# Mutating a minibinder against a putative acetyltransferase

The target is a putative acetyltransferase from Pseudomonadota, possibly a single domain of it: MDFILAPASANDAETVAELTKELLEEIMAMTGARHFSADTSALATLCREFLAGEDYAAYLACHAGKEVGFITLSETRALYAGGRFGIIPECYVHPAFRGNGLGAKLLAEAREHARSRGWKRLEVTTPPLPVFDRTLQFYQANGFEVAGGRKLKSAIE

The starting binder has 67 residues: RKAKRVKLTFEIRKENSPKPLYLVFIFPREDYPDGAGFARDLMEKIVKILNEDDGVKDVFARYREID

Structure prediction before any mutation:
């Protein structure tokens, strides 16, 4: 099975948005919860804006001319991390293409991106456990370790 | 910005071979101001040519910018 990995440009924003929607719909279907709004047009507008900045990147994986996976990377900073570091907000492989090592290659690309940016650290949060225990196992098999703590959110209105 | 070169890497797995083969292209970034878009089209064509060999099982191609 053949894959091509390359960085996304602003011209890829619709594709990144469509893959993001697929990811969010899978999470909602498996958890039974409606935590996300997934308007593709709004997501593409945000993606175009994010890709224009220097603190955001996306990589696309293609098979036979069709995009089948992606990873996004966001630069942030924290005193506890000793400076600037990276977060992986989205990492997705279309179900038909899982089991071919593509997820590991997306993570390898993220590490190379991190190296080029001088980040000493990458962080990622899984979707809810135990439903997504396989996602946790995937990251652990690829060099991530549980850092502890819980992610909490508060809507600001 | 400021990568000077583009590196395309093709990792090729052949039937009955324990090790992959590598095909690597390196060229000046200035020749591709639109960057990854043109390179992705080129990589798709190269992958298609590689798969004309029945012995090729998998190809993994990647685009990188390097100094």

The site centres on the target strand running from Phe3 to Pro7. The binder's third strand pairs with it through backbone hydrogen bonds, while the binder's helix lies over target Ile4 and reaches target Asp2, Asp12 and Gly65. On the opposite flank, a target helix presents Lys105, Glu109 and Glu112.

All structures and outcomes here come from computation, not from experiment. Each design adds mutations to the best binder so far, called the working design, and is compared with it.

## Design 1: Phe23, Glu51 and Arg60

With phenylalanine in place of Leu23, glutamate in place of Asn51 and arginine in place of Phe60, the binder is predicted to fall far below the starting design, and no reliable complex emerges. Binder Asn51 originally hydrogen bonds to target Asp2, which glutamate might repel. Binder Phe60 rests against target Phe3, Leu5 and Lys105, probably an unwelcoming place for a positive charge. Position 23, in the second strand, has no lasting contact. The mutations are dropped.

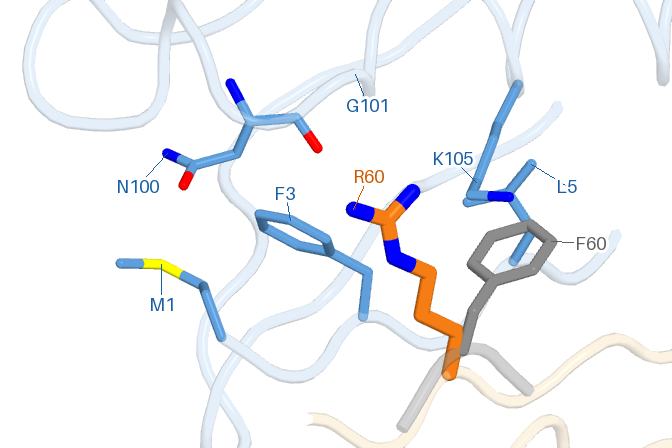
Arginine in place of Phe60, overlaid on the earlier pose near target Phe3, Leu5 and Lys105, with the old side chain gray, the new one orange and target residues blue. These views use one predicted model apiece and draw its polar contacts as dashes; some don't hold up in repeat predictions, and the text doesn't count them.

## Design 2: Leu11 and Ser58

Were the binder to take on leucine in place of Glu11 and serine in place of Asp58, the predicted result would be a large loss of binding, with no dependable pose. Binder Glu11, in the first strand, only grazes target Lys105, and binder Asp58, in the third, rests on target Met1. Such peripheral contacts do not explain the loss. The starting design stays.

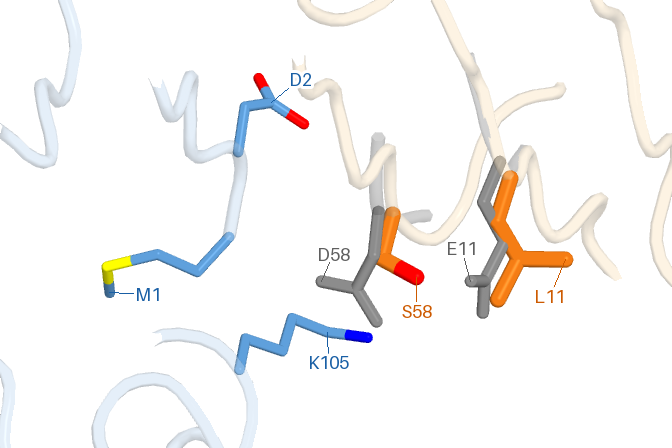
Leucine in place of Glu11 and serine in place of Asp58, overlaid on the earlier pose near target Met1, Asp2 and Lys105.

## Design 3: Arg37 and Leu60

With arginine in place of Gly37 and leucine in place of Phe60, the binder may well bind more avidly, according to the prediction. Glycine offers the target nothing steady, whereas Arg37 reaches from the helix to form a salt bridge with target Asp12 and a hydrogen bond to the backbone of target Asn11. Binder Leu60 preserves the packing against target Phe3, Leu5 and Lys105. Either mutation could contribute, and both enter the working design.

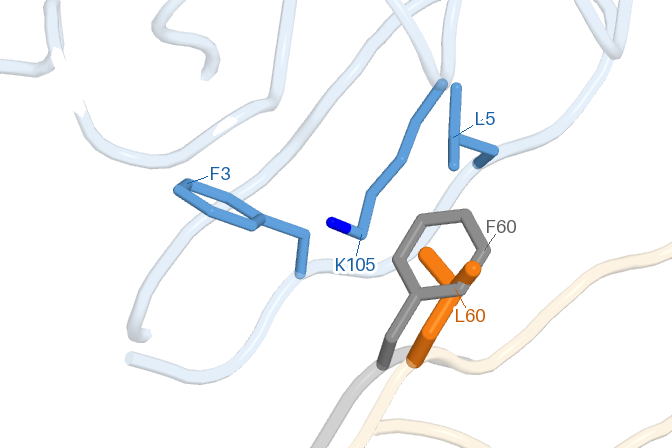
Leucine in place of Phe60, beside target Phe3, Leu5 and Lys105.

## Design 4: His47, Asn57 and Phe62

With histidine in place of Val47, asparagine in place of Lys57 and phenylalanine in place of Arg62, the binder is predicted to underperform badly and finds no convincing pose. Binder Val47 covers target Asp2 and Ile4, where a polar ring may fit poorly. In the third strand, Lys57 merely brushes target Met1 and Asp2, while Arg62 lies against target Leu5. The three effects cannot be separated, and none of the mutations is kept.

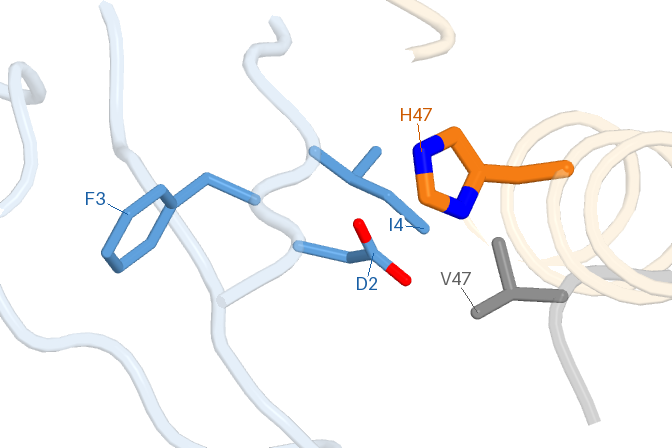
Histidine in place of Val47, near target Asp2, Phe3 and Ile4.

## Design 5: Ile40 and Ser47

Were the binder to adopt isoleucine in place of Arg40 and serine in place of Val47, a loss of binding would be expected. Binder Ile40 packs against target Ile4 and Ala6 but gives up arginine's salt bridges to target Asp12 and Glu67, although binder Arg37 picks up the latter. The small, polar Ser47 loses hold of target Asp2 and Ile4. Both losses plausibly matter, and design 3 remains the working design.

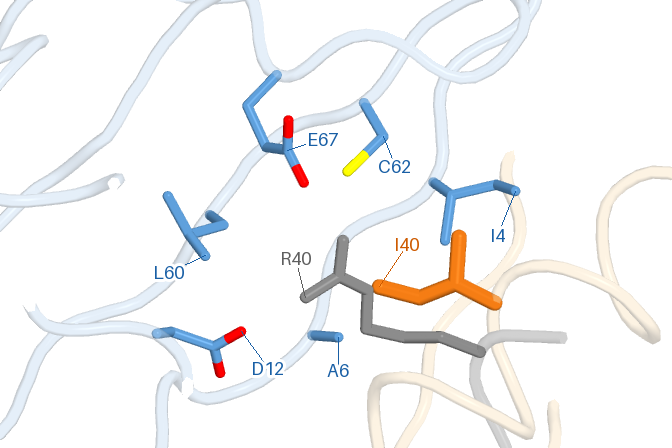
Isoleucine in place of Arg40, among target Ile4, Ala6, Asp12 and Glu67.

## Design 6: Leu47 and Leu59

With leucine in place of both Val47 and Val59, the binder is expected to bind far less avidly, and its placement becomes uncertain. Binder Val47 meets target Asp2 and Ile4 from the helix, while Val59 makes main-chain hydrogen bonds to target Asp2 and Phe3. Both positions stay hydrophobic, so the difficulty may be shape: leucine is longer and branches farther from the backbone. The pair is discarded.

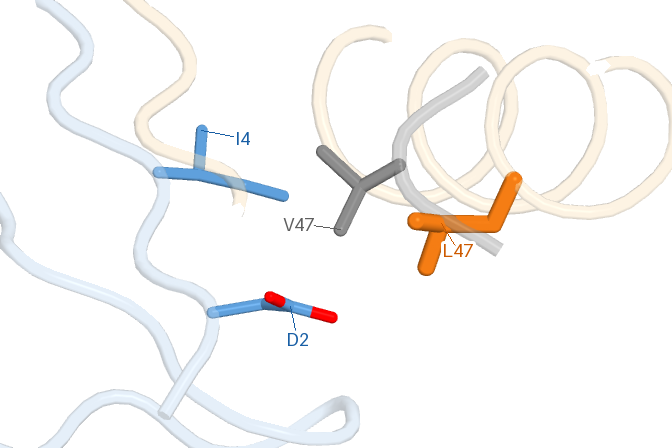
Leucine in place of Val47, near target Asp2 and Ile4.

## Design 7: Tyr36 and Ile47

With tyrosine in place of Ala36 and isoleucine in place of Val47, the binder is predicted to outperform the working design. Alanine hardly reaches target Pro7, but Tyr36 extends from the helix to lie on target Ala6 and hydrogen bond to the backbone of target Pro7. Binder Ile47 retains the contacts with target Asp2 and Ile4, adding a carbon while preserving valine's branching near the backbone. Fuller packing may explain the gain, and both mutations are carried forward.

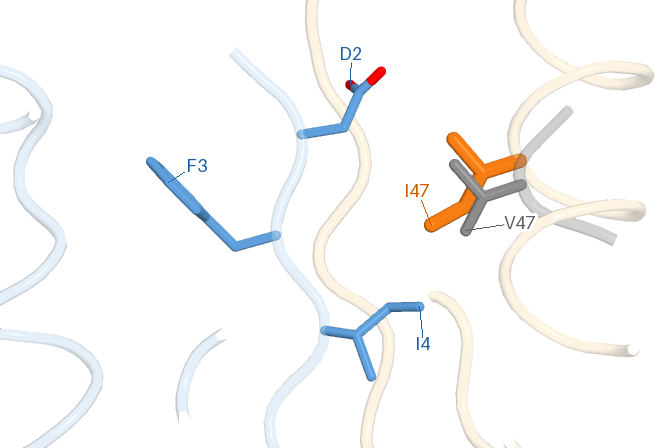
Isoleucine in place of Val47, beside target Asp2, Phe3 and Ile4.

## Design 8: Tyr60 and Leu61

Were the binder to take on tyrosine in place of Leu60 and leucine in place of Ala61, the computed result would be a large loss of binding. Binder Tyr60 gains a hydrogen bond to the backbone of target Asn100 but leaves target Leu5. Binder Leu61 maintains the strand pairing and contact with target Ile4, yet binder Glu44 loses target Ile4 and Gly65, and binder Arg40 loses target Glu67. The added bulk may displace the helix. Design 7 stands.

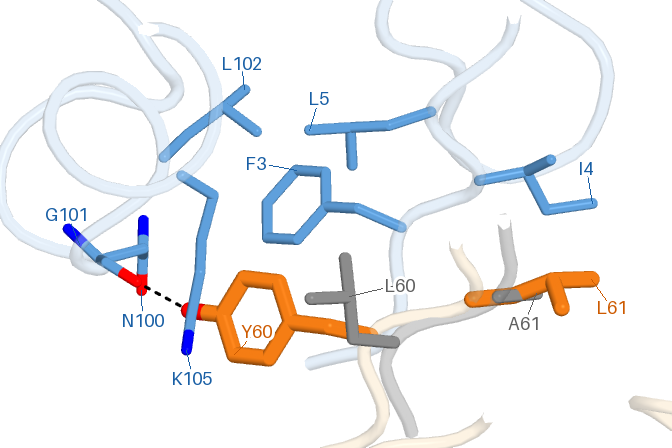
Tyrosine in place of Leu60 and leucine in place of Ala61, near target Phe3, Ile4, Leu5, Asn100 and Lys105.

## Design 9: Ala21, Phe32 and Ser58

With alanine in place of Leu21, phenylalanine in place of Tyr32 and serine in place of Asp58, the modelled binder may well bind more avidly. Neither position 21, in the second strand, nor position 32, in a loop, holds the target before or after, and Ser58 only skims target Met1 and Asp2. The benefit may be indirect: binder Tyr36 moves its hydrogen bond to target Glu67, and binder Arg37 engages target Asp12 and Thr15. Evidently Ser58, also present in design 2, can be tolerated. All three mutations join the working design.

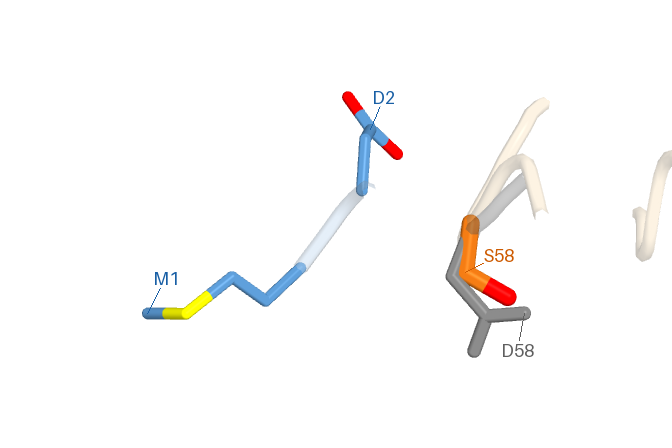
Serine in place of Asp58, near target Met1 and Asp2.

## Design 10: His40 and Phe51

With histidine in place of Arg40 and phenylalanine in place of Asn51, the binder is predicted to trail the working design. Binder Arg40 packs against target Cys62 and pairs with target Glu67, whereas the shorter, largely neutral histidine makes only glancing contacts. Binder Phe51 rests on target Asp2 but cannot hydrogen bond to it. Losing these polar links probably costs more than the new packing returns, and neither mutation is retained.

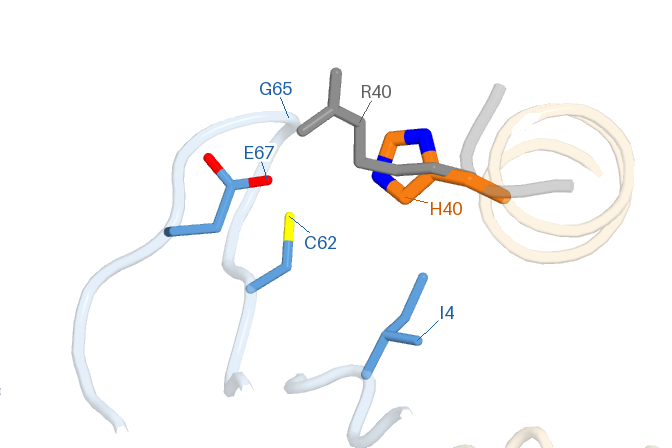
Histidine in place of Arg40, near target Ile4, Cys62, Gly65 and Glu67.

## Design 11: Tyr37, Tyr47 and Met64

Were the binder to accept tyrosine in place of both Arg37 and Ile47, and methionine in place of Arg64, predicted binding would drop sharply. Binder Tyr37 trades the links to target Asp12 and Thr15 for packing on target Asn11. In the third strand, Met64 forfeits salt bridges to target Glu109 and Glu112. Binder Tyr47 adds a hydrogen bond to the backbone of target Asp2, but binder Glu44 lets go of target Ala64 and Gly65. Removing two positive charges from acidic surroundings is a likely cause. Design 9 stays.

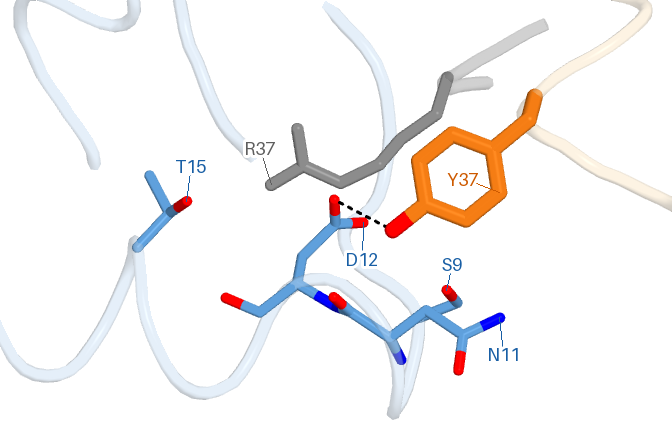
Tyrosine in place of Arg37, near target Asn11, Asp12 and Thr15.

## Design 12: Gln51 and Leu59

With glutamine in place of Asn51 and leucine in place of Val59, the binder may well bind less avidly, by the prediction. Binder Gln51 still hydrogen bonds to target Asp2. Binder Leu59 keeps its pairing with target Phe3, but its other main-chain bond shifts from target Asp2 to Met1, and binder Glu44 comes close to the like-charged target Asp2. The longer side chains may disturb this end of the interface, and both are set aside.

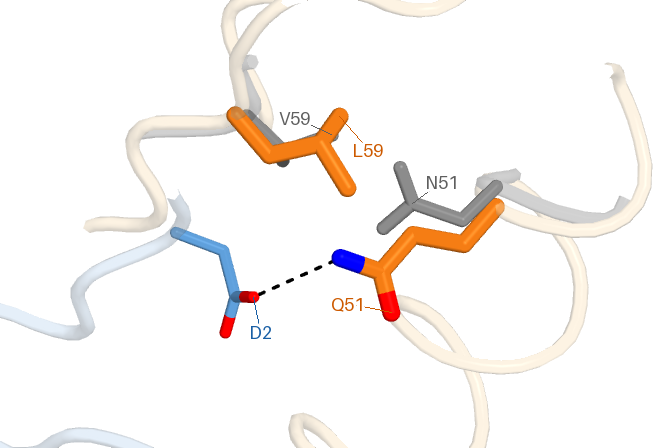
Glutamine in place of Asn51 and leucine in place of Val59, beside target Asp2.

## Design 13: Tyr44, Ser59 and Phe61

With tyrosine in place of Glu44, serine in place of Val59 and phenylalanine in place of Ala61, the binder is predicted to perform far worse, with no trustworthy pose. Binder Glu44 normally bonds to the backbone of target Ala64 and Gly65, while Val59 and Ala61 pair with the target strand. Two new rings near target Ile4 may crowd the interface, and serine favors a strand less than valine does. The working design is unchanged.

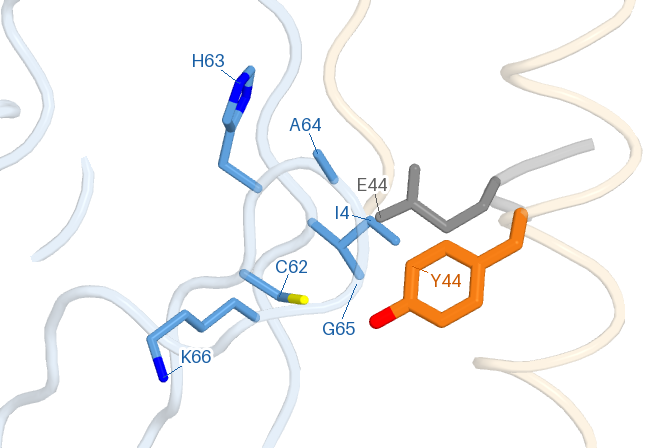
Tyrosine in place of Glu44, near target Ile4, Ala64 and Gly65.

## Design 14: Ala44 and His51

Were the binder to take on alanine in place of Glu44 and histidine in place of Asn51, the predicted result would be essentially no change in binding. Binder Ala44 abandons the hydrogen bonds to target Ala64 and Gly65, while His51 both hydrogen bonds to target Asp2 and packs against it. Either the glutamate's bonds contribute little or histidine compensates for them. Design 9 is kept.

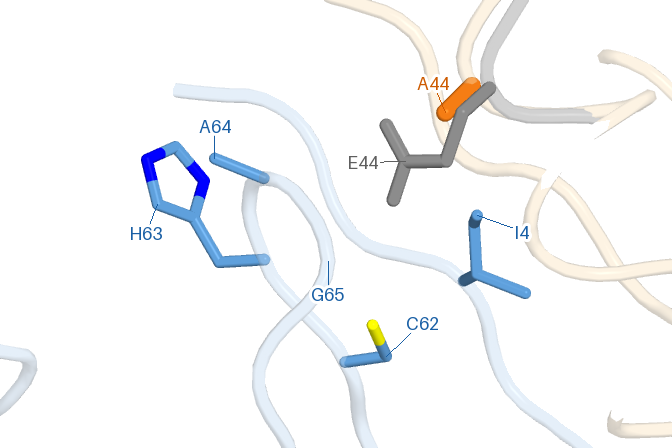
Alanine in place of Glu44, near target Ile4, Ala64 and Gly65.

## Design 15: Tyr37 and Val58

With tyrosine in place of Arg37 and valine in place of Ser58, the binder is expected to bind much less avidly. Binder Tyr37 keeps a hydrogen bond to target Thr15 but cannot form the salt bridge with target Asp12. Val58 makes little contact, yet binder Asn51 and Val59 both lose their hydrogen bonds to target Asp2. Together with design 11, this suggests that position 37 benefits from a positive charge, though neither design isolates it. Both mutations are dropped.

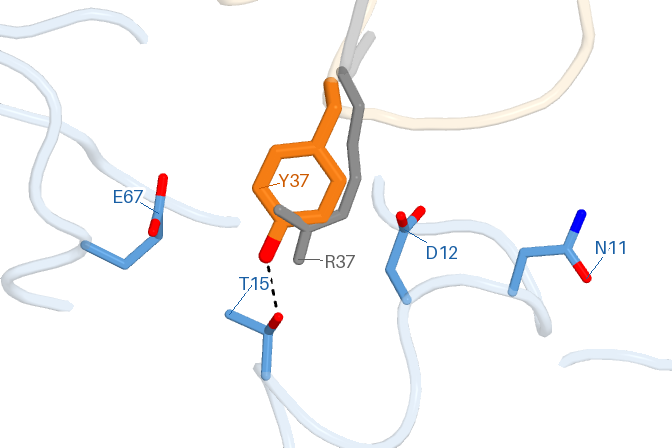
Tyrosine in place of Arg37, near target Asn11, Asp12, Thr15 and Glu67.

## Design 16: Ala36 and Ile43

With alanine in place of Tyr36 and isoleucine in place of Met43, the binder is predicted to underperform the working design. Alanine gives up the packing on target Ala6 and the hydrogen bond to target Glu67. In the helix, Ile43 covers target Ile4 as methionine does. The missing tyrosine is the more visible cause, consistent with design 7, although isoleucine may contribute. Neither mutation is kept.

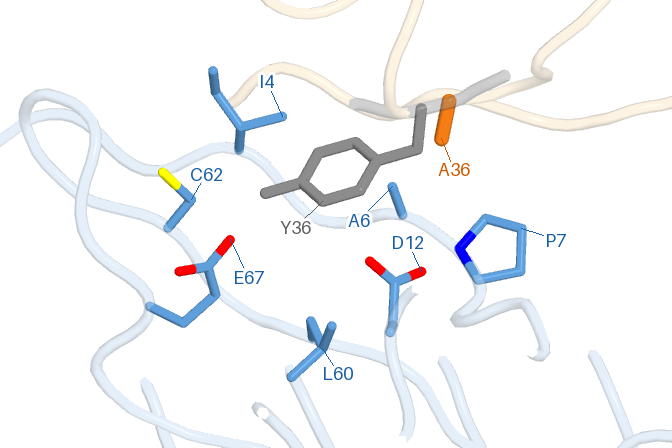
Alanine in place of Tyr36, near target Ala6, Pro7 and Glu67.

## What this target wants from a binder

Design 9 is the best overall, with a confidently modelled interface and far better predicted binding than the start. It carries Ala21, Phe32, Tyr36, Arg37, Ile47, Ser58 and Leu60: RKAKRVKLTFEIRKENSPKPAYLVFIFPREDFPDGYRFARDLMEKIIKILNEDDGVKSVLARYREID

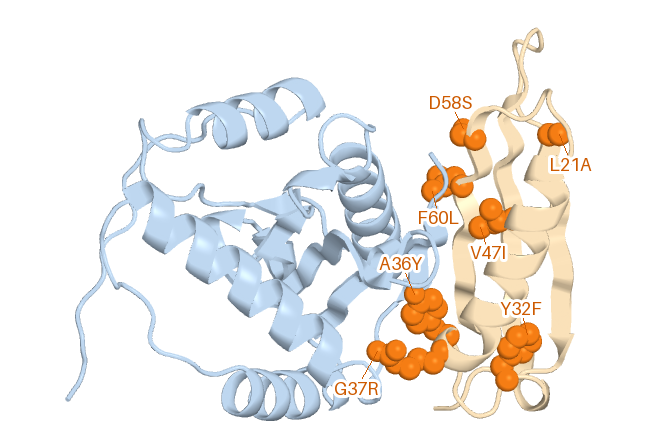
The final complex, with the target pale blue, the binder pale orange and side chains that differ from the start as orange spheres.

The predictions favor a binder strand whose Val59, Ala61 and Tyr63 pair with the target backbone from Asp2 to Leu5. Around target Ile4 they favor closely fitted hydrophobic side chains: the binder's Met43, Ile47 and small Ala61. Binder Leu60 suits the patch formed by target Phe3, Leu5 and Lys105.

Around this core, the preferred side chains complement the target's acidic residues. Binder Arg37 meets target Asp12, binder Arg40 and Tyr36 meet target Glu67, and binder Arg62 and Arg64 meet target Glu109 and Glu112. Binder position 51 appears to suit a compact hydrogen bond donor, asparagine or histidine, facing target Asp2, while Glu44 seems replaceable by alanine, at least alongside His51.

The predictions argue against removing those arginines, enlarging binder position 61, replacing Val59, or putting polar side chains at 47 or 60. Because every mutation is tested in combination, these preferences are inferences from recurring patterns.